Researcher: The target is a STAS domain-containing protein from Paraconexibacter antarcticus, possibly just one domain of it: MRPGEFRTDLEKFDARTHVLRCFGELDITSMLMCRQAVMQVTAPCLVLDLRELSFLDSSGIAVLLIAQRRHRGGRLATCVSPGGRVARILALAGLEPALGVSPSIAGALAALSPADGTPHPADLDLPPA
The starting binder is a nanobody, numbered sequentially rather than by an antibody scheme: QVQLQESGGGLVQAGGSLRLSCAASGSISSIDIMGWYRQAPGKEREFVAGILSDGFPFYADSVKGRFTISRDNAKNTVYLQMNSLKPEDTAVYYCAVLVLRRVGGRDPPGLDYLYWGQGTQVTVSS

Co-folded model of the target and the binder:
């Protein structure tokens, strides 16, 4: 896979938890693909694996916040490479608590609250442009 | 380089309201996130609220429902409307902006910049 091309991979870890892996650059050109992948998650708990993202801007962060709204109450965790750019961006933006940031998939899975059912409906009221 | 000028702090009684403003100037062609942090005496600086370039707001749990962040991109200004103020909201409030830069090839450290204002005191009396 060439660096910079955005793609996702959805893993059904178990009946209650999916892992969505994101690769490449998450920005205005890729945010709709990423949002679509998030909307296809049927498990109540979600781990966002961002260790292979090379770039993240405010358009991409909006998608992460949509995911958080769908999987609120400790049902979202986000894995980042320690010391990487994405980890730094999320820390500087104050988003580590909201996104349940962890340096490993195992840590992210362990941090999830138990849950059954389906994700909460997405908030259809997007912020004004 | 980005310069930040905060205003709107002051003394207010519990239950009252204040509106903070922060204007950004300088090399401001790509401000991605604007936000507010606060620091009470003897405590670490903590995140309060942020807003994405498209206007998508996000809040610390302690202020959600009481504070509203907004931005005016034409003026490069962020606002924090603080309602239902409590004595525990007493702090120096700092404006912050994050400038994210796209970098080809590797992602070298230090190309993401966080800029701080001078701080404005908010004091909430009982």
């Amino acid at each position: 896979m060439r660096p910079g091309e955005f793609r996702t991979d959805l893993e059904k870890f178990d009946a209650r938890t999916h892992v969505l892996r994101c690769f490449g650059e998450l920005d205005i050109t890729s945010m709709l693909m990423c949002r679509q992948a998030v909307m296809q998650v049927t498990a109540p708990c979600l781990v966002l694996d961002l260790r292979e993202l090379s770039f993240l801007d405010s358009s991409g962060i909006a998608v992460l916040l949509i995911a958080q709204r769908r999987h609120r109450g400790g049902r979202l965790a986000t894995c980042v490479s320690p010391g990487g750019r994405v980890a730094r961006i999320l820390a500087l933006a104050g988003l580590e608590p909201a996104l349940g940031v962890s340096p490993s998939i195992a840590g992210a899975l362990a941090a999830l609250s138990p849950a059954d059912g389906t994700p909460h409906p997405a908030d259809l009221d997007l912020p004004p442009a | 380089q980005v310069q930040l000028q905060e205003s709107g702090g002051g003394l207010v009684q519990a239950g009252g309201s204040l509106r903070l403003s922060c204007a950004a100037s300088g090399s401001i062609s790509s401000i991605d996130i604007m936000g507010w942090y606060r620091q009470a005496p003897g405590k670490e600086r903590e995140f309060v609220a942020g807003i994405l370039s498209d206007g998508f707001p996000f809040y610390a749990d302690s202020v959600k429902g009481r504070f509203t962040i907004s931005r005016d991109n034409a003026k490069n200004t962020v606002y924090l409307q603080m309602n239902s103020l409590k004595p525990e909201d007493t702090a120096v409030y700092y404006c912050a902006v994050l400038v994210l830069r796209r970098v080809g090839g590797r992602d070298p450290p230090g190309l993401d910049y966080l800029y701080w204002g001078q701080g404005t005191q908010v004091t909430v009396s009982s």
How does it sit?

Modeller: All structures and binding outcomes here are computed, not measured. The binder's CDR2 lays Leu52, Phe56 and Phe58 against a largely nonpolar target patch around Ile61, Ala62, Leu65 and Leu95. In CDR3, Leu98, Leu100 and Leu114 cover the target's Ile89 and Leu92. Binder Arg102 forms salt bridges with target Glu25 and Asp27, while binder Asp107 and Asp112 pair with target Arg85.

Researcher: Taking that as the reference, is binding preserved with Ile33→Leu/Arg101→Leu?

Modeller: No, it's predicted to be reduced. Binder residue 33 gives up a faint contact with target Ile61, and Leu101 keeps the arginine's backbone hydrogen bond to target Arg85. Such small changes don't explain the loss.

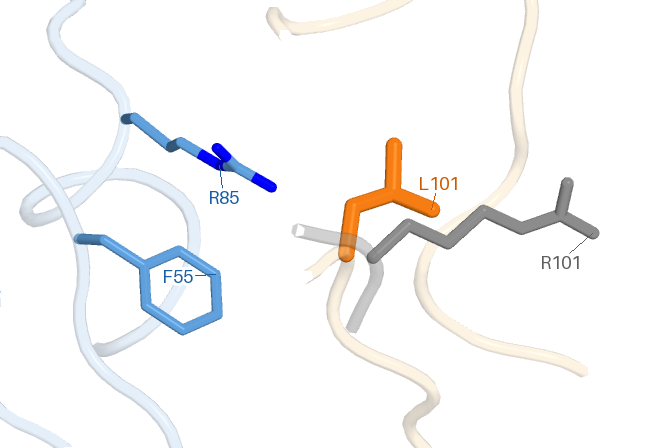
Arg101→Leu near target Phe55 and Arg85, with the old side chain gray, the new one orange and target residues blue. Only one of the repeated predictions is pictured each time, with dashes for its possible hydrogen bonds; the text counts only contacts that most of the models share.

Researcher: Tighter or looser after Ser53→Arg?

Modeller: Tighter, as modelled, so this becomes the reference. The serine hydrogen-bonds to target Ser58, whereas the arginine only grazes it. The contacts don't account for the gain.

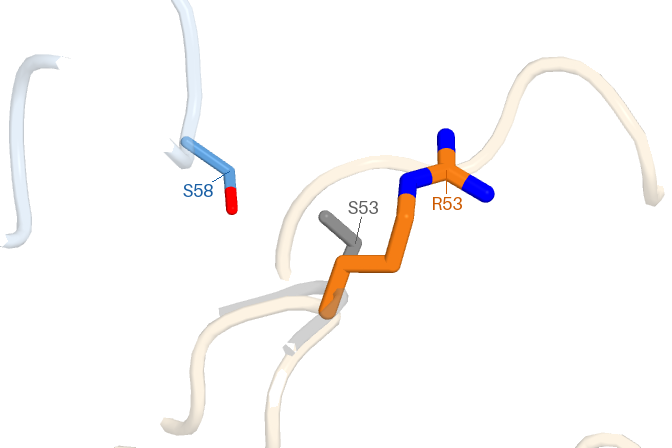
Ser53→Arg beside target Ser58.

Researcher: Does Leu52→Ile/Leu98→Met/Leu100→Lys/Arg102→Trp reduce binding?

Modeller: Yes, the predicted drop is large, and the binder finds no reliable placement. The original leucines cover target Ile61, Leu92 and Ile89, and the arginine supplies salt bridges. Putting a charge by Ile89 and removing those bridges could both hurt, but the mutations can't be separated.

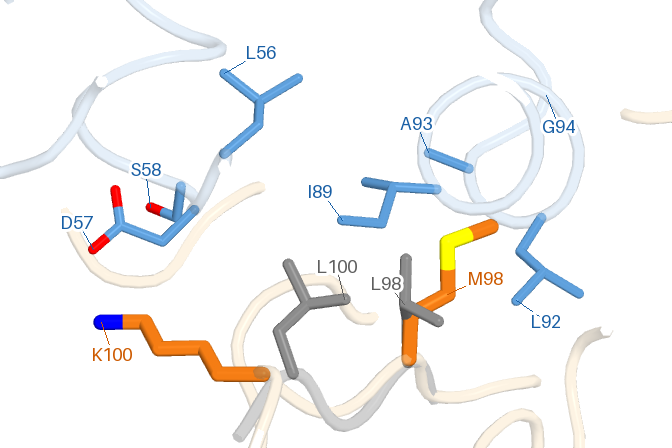
Leu100→Lys and Leu98→Met overlaid on the reference pose, near target Asp57, Ile89, Leu92 and Ala93.

Researcher: Would a Pro57→Tyr variant lose grip?

Modeller: Yes, its grip is expected to loosen. The proline only brushes target Arg69; Tyr57 makes a backbone hydrogen bond to it and lies against target Pro127 and Pro128. Neighbouring binder Phe56 trades Pro127 for target Ile66. Perhaps that rearrangement, or losing proline's rigidity, outweighs the added contacts.

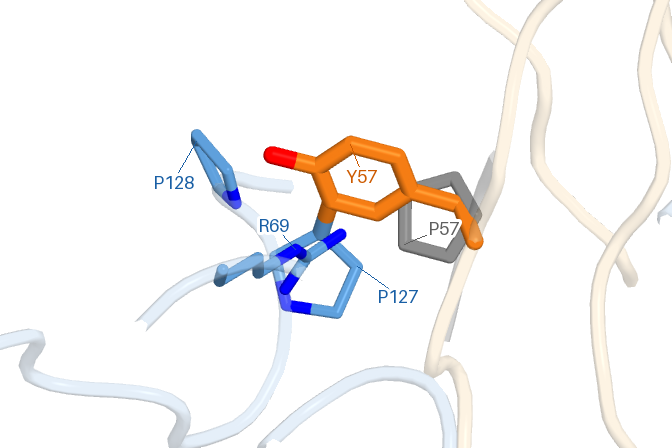
Pro57→Tyr with target Arg69, Pro127 and Pro128.

Researcher: Weaker or stronger with Leu111→Glu/Leu114→Gln?

Modeller: Stronger in the prediction, and both mutations enter the reference. Leu111 has no lasting contact, while Glu111 just reaches target Arg88, a plausible charge match. Gln114 rests on target Leu92 as the leucine does. The gain comes despite binder Arg101 losing its hydrogen bond and Arg102 its bridge to target Asp27.

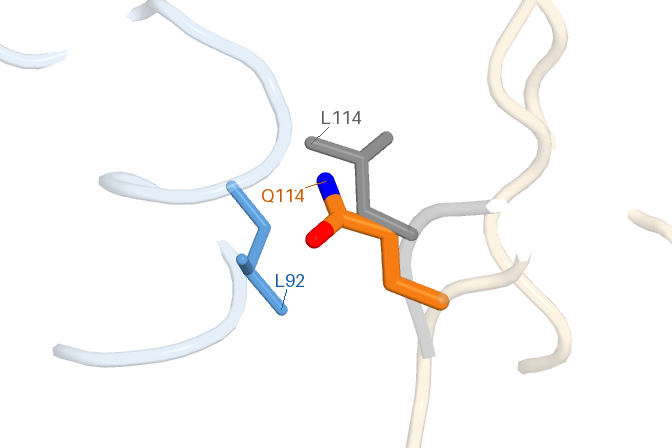
Leu114→Gln against target Leu92.

Researcher: Tell me whether Leu52→Phe/Asp54→Asn/Gly105→Arg/Gln114→Leu affects binding.

Modeller: It seems to: predicted binding weakens sharply. Phe52 loses the leucine's contact with target Ala62, Asn54 meets target Pro127, Arg105 finds no partner, and Leu114 stays on target Leu92. The binder shifts, and its Asp32 loses hydrogen bonding to target Ser58. The ring at 52 may fit poorly, though it isn't tested alone.

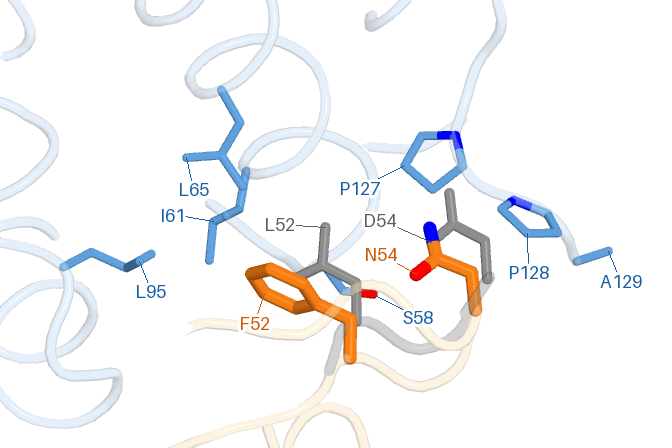
Leu52→Phe and Asp54→Asn with target Ser58, Ile61, Leu65 and Pro127.

Researcher: Is binding preserved with Phe56→Arg/Phe58→Leu?

Modeller: No, it's predicted to fall a long way. Phe56 lies against target Leu65 and Arg69; Arg56 keeps Leu65 but brings its positive charge close to Arg69, which probably repels it. Leu58 still reaches target Leu65 and Leu95, though with a smaller side chain.

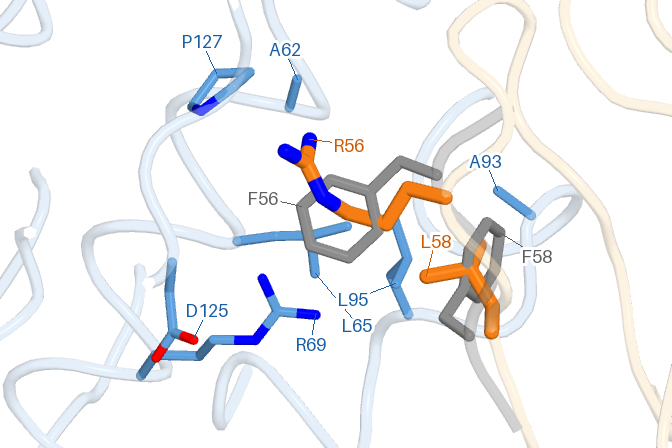
Phe56→Arg and Phe58→Leu with target Leu65, Arg69 and Leu95.

Researcher: Tighter or looser after Leu52→His?

Modeller: Much looser, by prediction. Histidine keeps the leucine's contacts with target Ser58, Ile61 and Ala62, adds Leu65 and hydrogen-bonds to Ser58, while binder Asp32 loses its bond to that serine's backbone. As a lone mutation, this is telling: the site appears to prefer leucine's shape and nonpolar surface to extra hydrogen bonding.

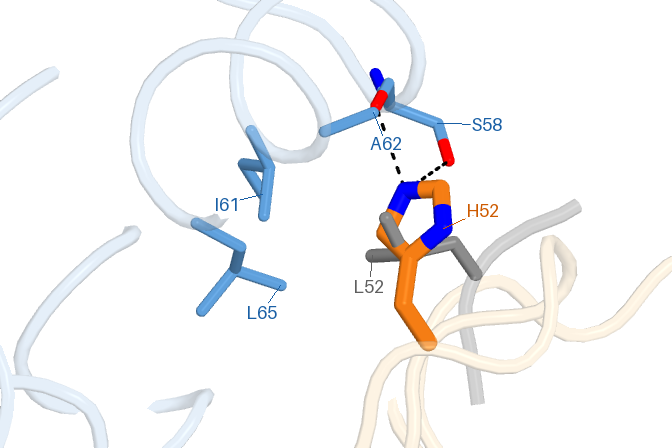
Leu52→His among target Ser58, Ile61, Ala62 and Leu65.

Researcher: Does Glu111→Tyr/Tyr113→Trp reduce binding?

Modeller: Yes, a reduction is predicted. In the reference, binder Tyr113 lies across target Arg85, Arg88 and Leu92, but Trp113 holds no stable contact. Tyr111 only skims Arg85 and removes a negative charge near Arg88. Either loss could be responsible.

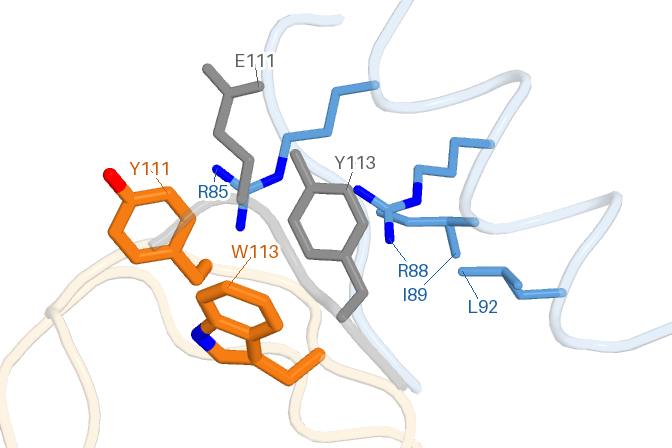
Tyr113→Trp and Glu111→Tyr near target Arg85, Arg88, Ile89 and Leu92.

Researcher: Would Phe58→His/Asp107→Asn cost it grip?

Modeller: Yes, the modelled grip loosens. His58 retains target Leu65 and Leu95 and adds a hydrogen bond to the target backbone at Ala93, but it is more polar than phenylalanine. Asn107 loses the salt bridge to target Arg85, although binder Asp112 picks one up. The cost could come from either position.

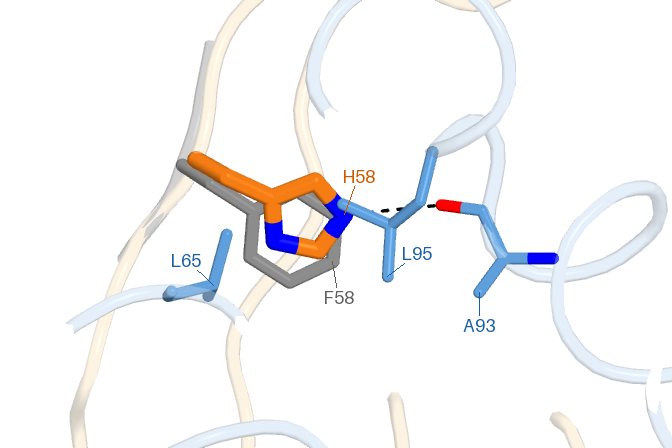
Phe58→His with target Leu65, Ala93 and Leu95.

Researcher: Weaker or stronger with Arg53→Lys/Gly55→Leu/Phe58→Tyr/Gln114→Glu?

Modeller: Neither, as computed, so the reference stays. Tyr58 keeps the phenylalanine's partners and hydrogen-bonds to the backbone of target Ala93. Lys53 still grazes target Ser58, Leu55 makes no lasting contact, and Glu114 remains on target Leu92. The mutations may be individually neutral or may cancel.

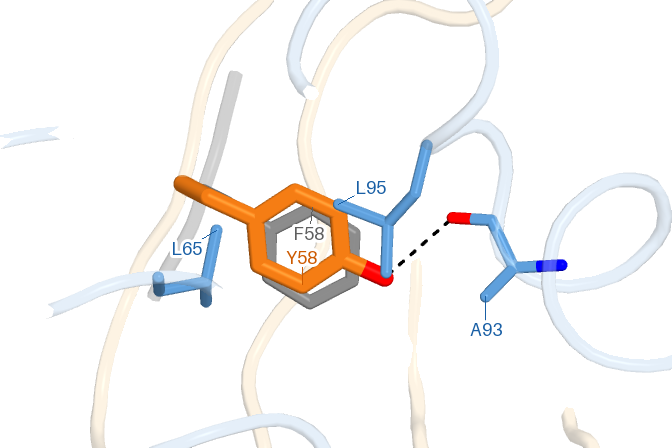
Phe58→Tyr with target Leu65, Ala93 and Leu95.

Researcher: Tell me whether Arg101→Leu alone affects binding.

Modeller: It doesn't appear to in the prediction, and it isn't kept. Arg101 has no stable partner in this reference, and leucine just skims target Asp57. That casts suspicion on Ile33→Leu in the first trial, although the background differs.

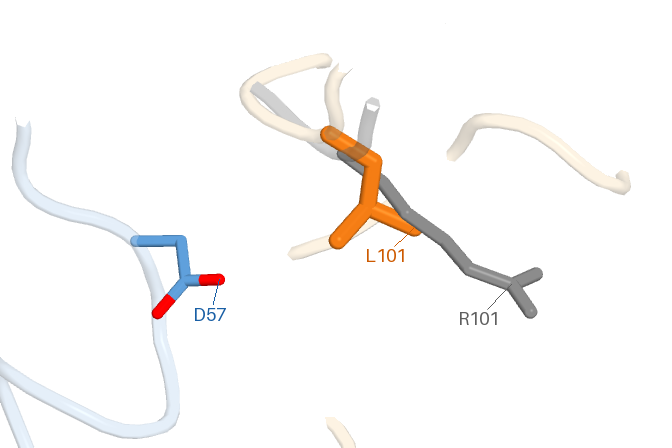
Arg101→Leu near target Asp57.

Researcher: Is binding preserved with Leu52→Trp/Phe58→Tyr/Arg102→Val/Gln114→Ser?

Modeller: No, predicted binding is greatly reduced. The binder shifts, with bulky Trp52 reaching target Leu65 and Tyr58 leaving it. Val102 loses the arginine's hold on target Glu25 and Phe55, and Ser114 no longer reaches target Leu92. Crowding at 52 and lost CDR3 contacts are both plausible causes.

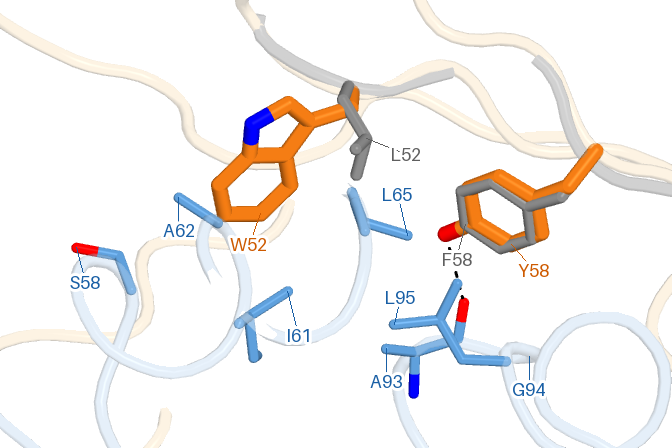
Leu52→Trp and Phe58→Tyr, with the old binder overlaid on the new pose, near target Ile61, Leu65, Ala93 and Leu95.

Researcher: Tighter or looser after Asp54→Gly/Phe58→Tyr/Val103→Pro/Asp112→Pro?

Modeller: Tighter, the prediction says, and this becomes the reference. Pro112 exchanges a salt bridge with target Arg88 for close contact with Arg88, Ile89 and Leu92. Pro103 settles against target Arg85, where valine has no lasting contact. Tyr58 adds its bond to the backbone of target Ala93, Gly54 lightly touches the target's tail, and binder Arg102 regains target Asp27. The prolines may also stiffen CDR3, but no mutation can take sole credit.

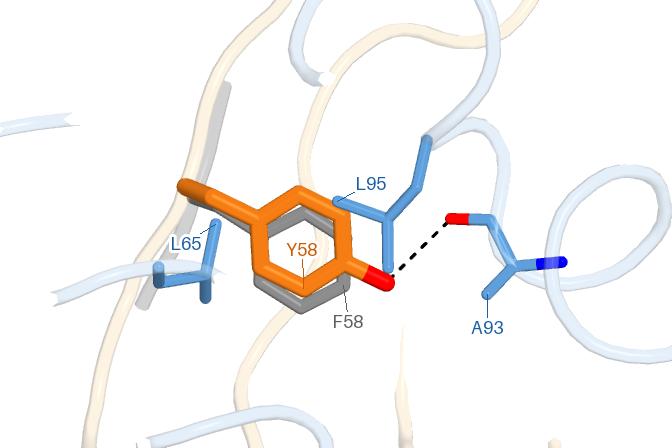
Phe58→Tyr beside target Leu65, Ala93 and Leu95.

Researcher: Does Leu52→Gly/Phe56→Ile/Arg101→Gln/Arg102→Thr reduce binding?

Modeller: Yes, it's expected to. Gly52 has no side chain to cover target Ile61 and Ala62, Ile56 loses the phenylalanine's reach to target Ile66 and Arg69, and Thr102 cannot form the salt bridges to target Glu25 and Asp27. Residue 101 stays marginal. Lost coverage and charge pairing probably both contribute.

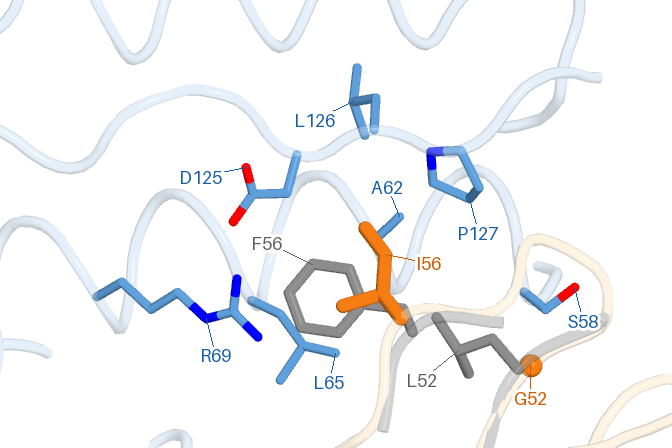
Phe56→Ile and Leu52→Gly with target Ser58, Ala62, Leu65 and Arg69.

Researcher: Would Leu52→Pro/Tyr58→Trp/Leu98→Asn/Glu111→Asp make it lose grip?

Modeller: Yes, the predicted grip loosens severely. Pro52 gives up target Ile61 and Ala62, polar Asn98 loses target Ala93, and the shorter Asp111 misses the salt bridge Glu111 now makes with target Arg88. Trp58 keeps the tyrosine's hydrogen bond and reaches Ile61, but any benefit appears to be swamped.

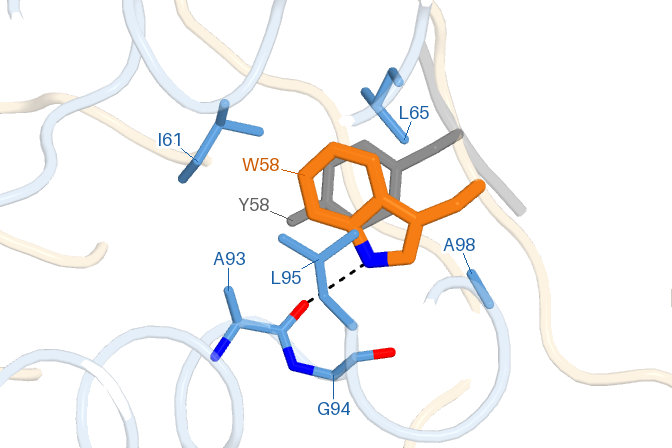
Tyr58→Trp with target Ile61, Leu65, Ala93 and Leu95.

Researcher: Weaker or stronger with Ile33→Thr/Leu52→Arg/Tyr58→His/Leu98→Ile?

Modeller: Far weaker, as predicted, with no dependable binding position to inspect. All the replaced residues touch the nonpolar surface around target Ile61, Leu65 and Ala93. An arginine beside Ile61 is a likely liability, but the other mutations may contribute.

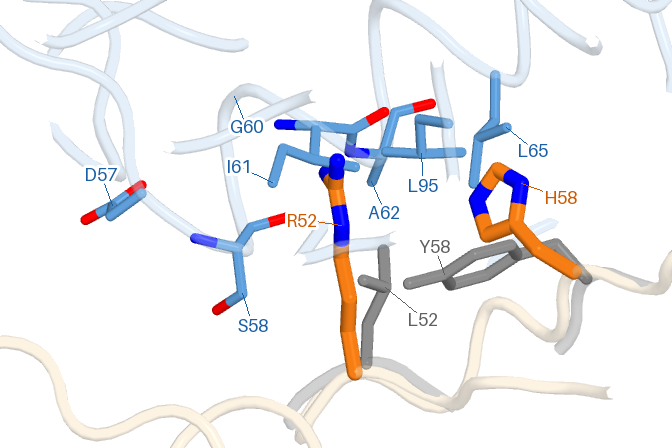
Leu52→Arg and Tyr58→His overlaid on the reference pose, near target Ser58, Ile61, Leu65 and Leu95.

Researcher: Which design comes out best overall?

Modeller: The one carrying Ser53→Arg/Asp54→Gly/Phe58→Tyr/Val103→Pro/Leu111→Glu/Asp112→Pro/Leu114→Gln. It is predicted to bind far better than the start, with a confidently modelled interface.
Its sequence is: QVQLQESGGGLVQAGGSLRLSCAASGSISSIDIMGWYRQAPGKEREFVAGILRGGFPYYADSVKGRFTISRDNAKNTVYLQMNSLKPEDTAVYYCAVLVLRRPGGRDPPGEPYQYWGQGTQVTVSS

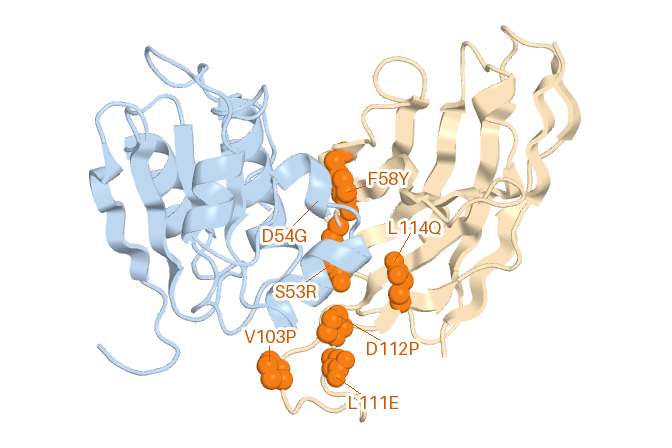
The final complex, with the target pale blue, the binder pale orange and side chains that differ from the start as orange spheres.

Researcher: What does this target want from a binder?

Modeller: The predictions favor a nonpolar centre with matched charges around it. Binder Leu52 suits target Ile61 and Ala62: every variant replacing it fares worse, though only histidine is tested alone. Phe56 and Tyr58 give aromatic cover to target Leu65, with the tyrosine also bonding to the target backbone. Leu98, Leu100 and Pro112 cover target Ile89 and Leu92, supported by Gln114 and framework Tyr37 and Phe47.

At the edges, the predictions favor binder Arg102 against target Glu25 and Asp27, Glu111 against target Arg88, and Pro103 beside target Arg85, although this evidence comes from combined mutations. Arg53 helps for reasons that remain unclear, and position 101 looks tolerant.

They argue against polar, charged or differently sized residues at binder position 52, a positive charge next to target Arg69, and giving up nonpolar fit just to add a hydrogen bond.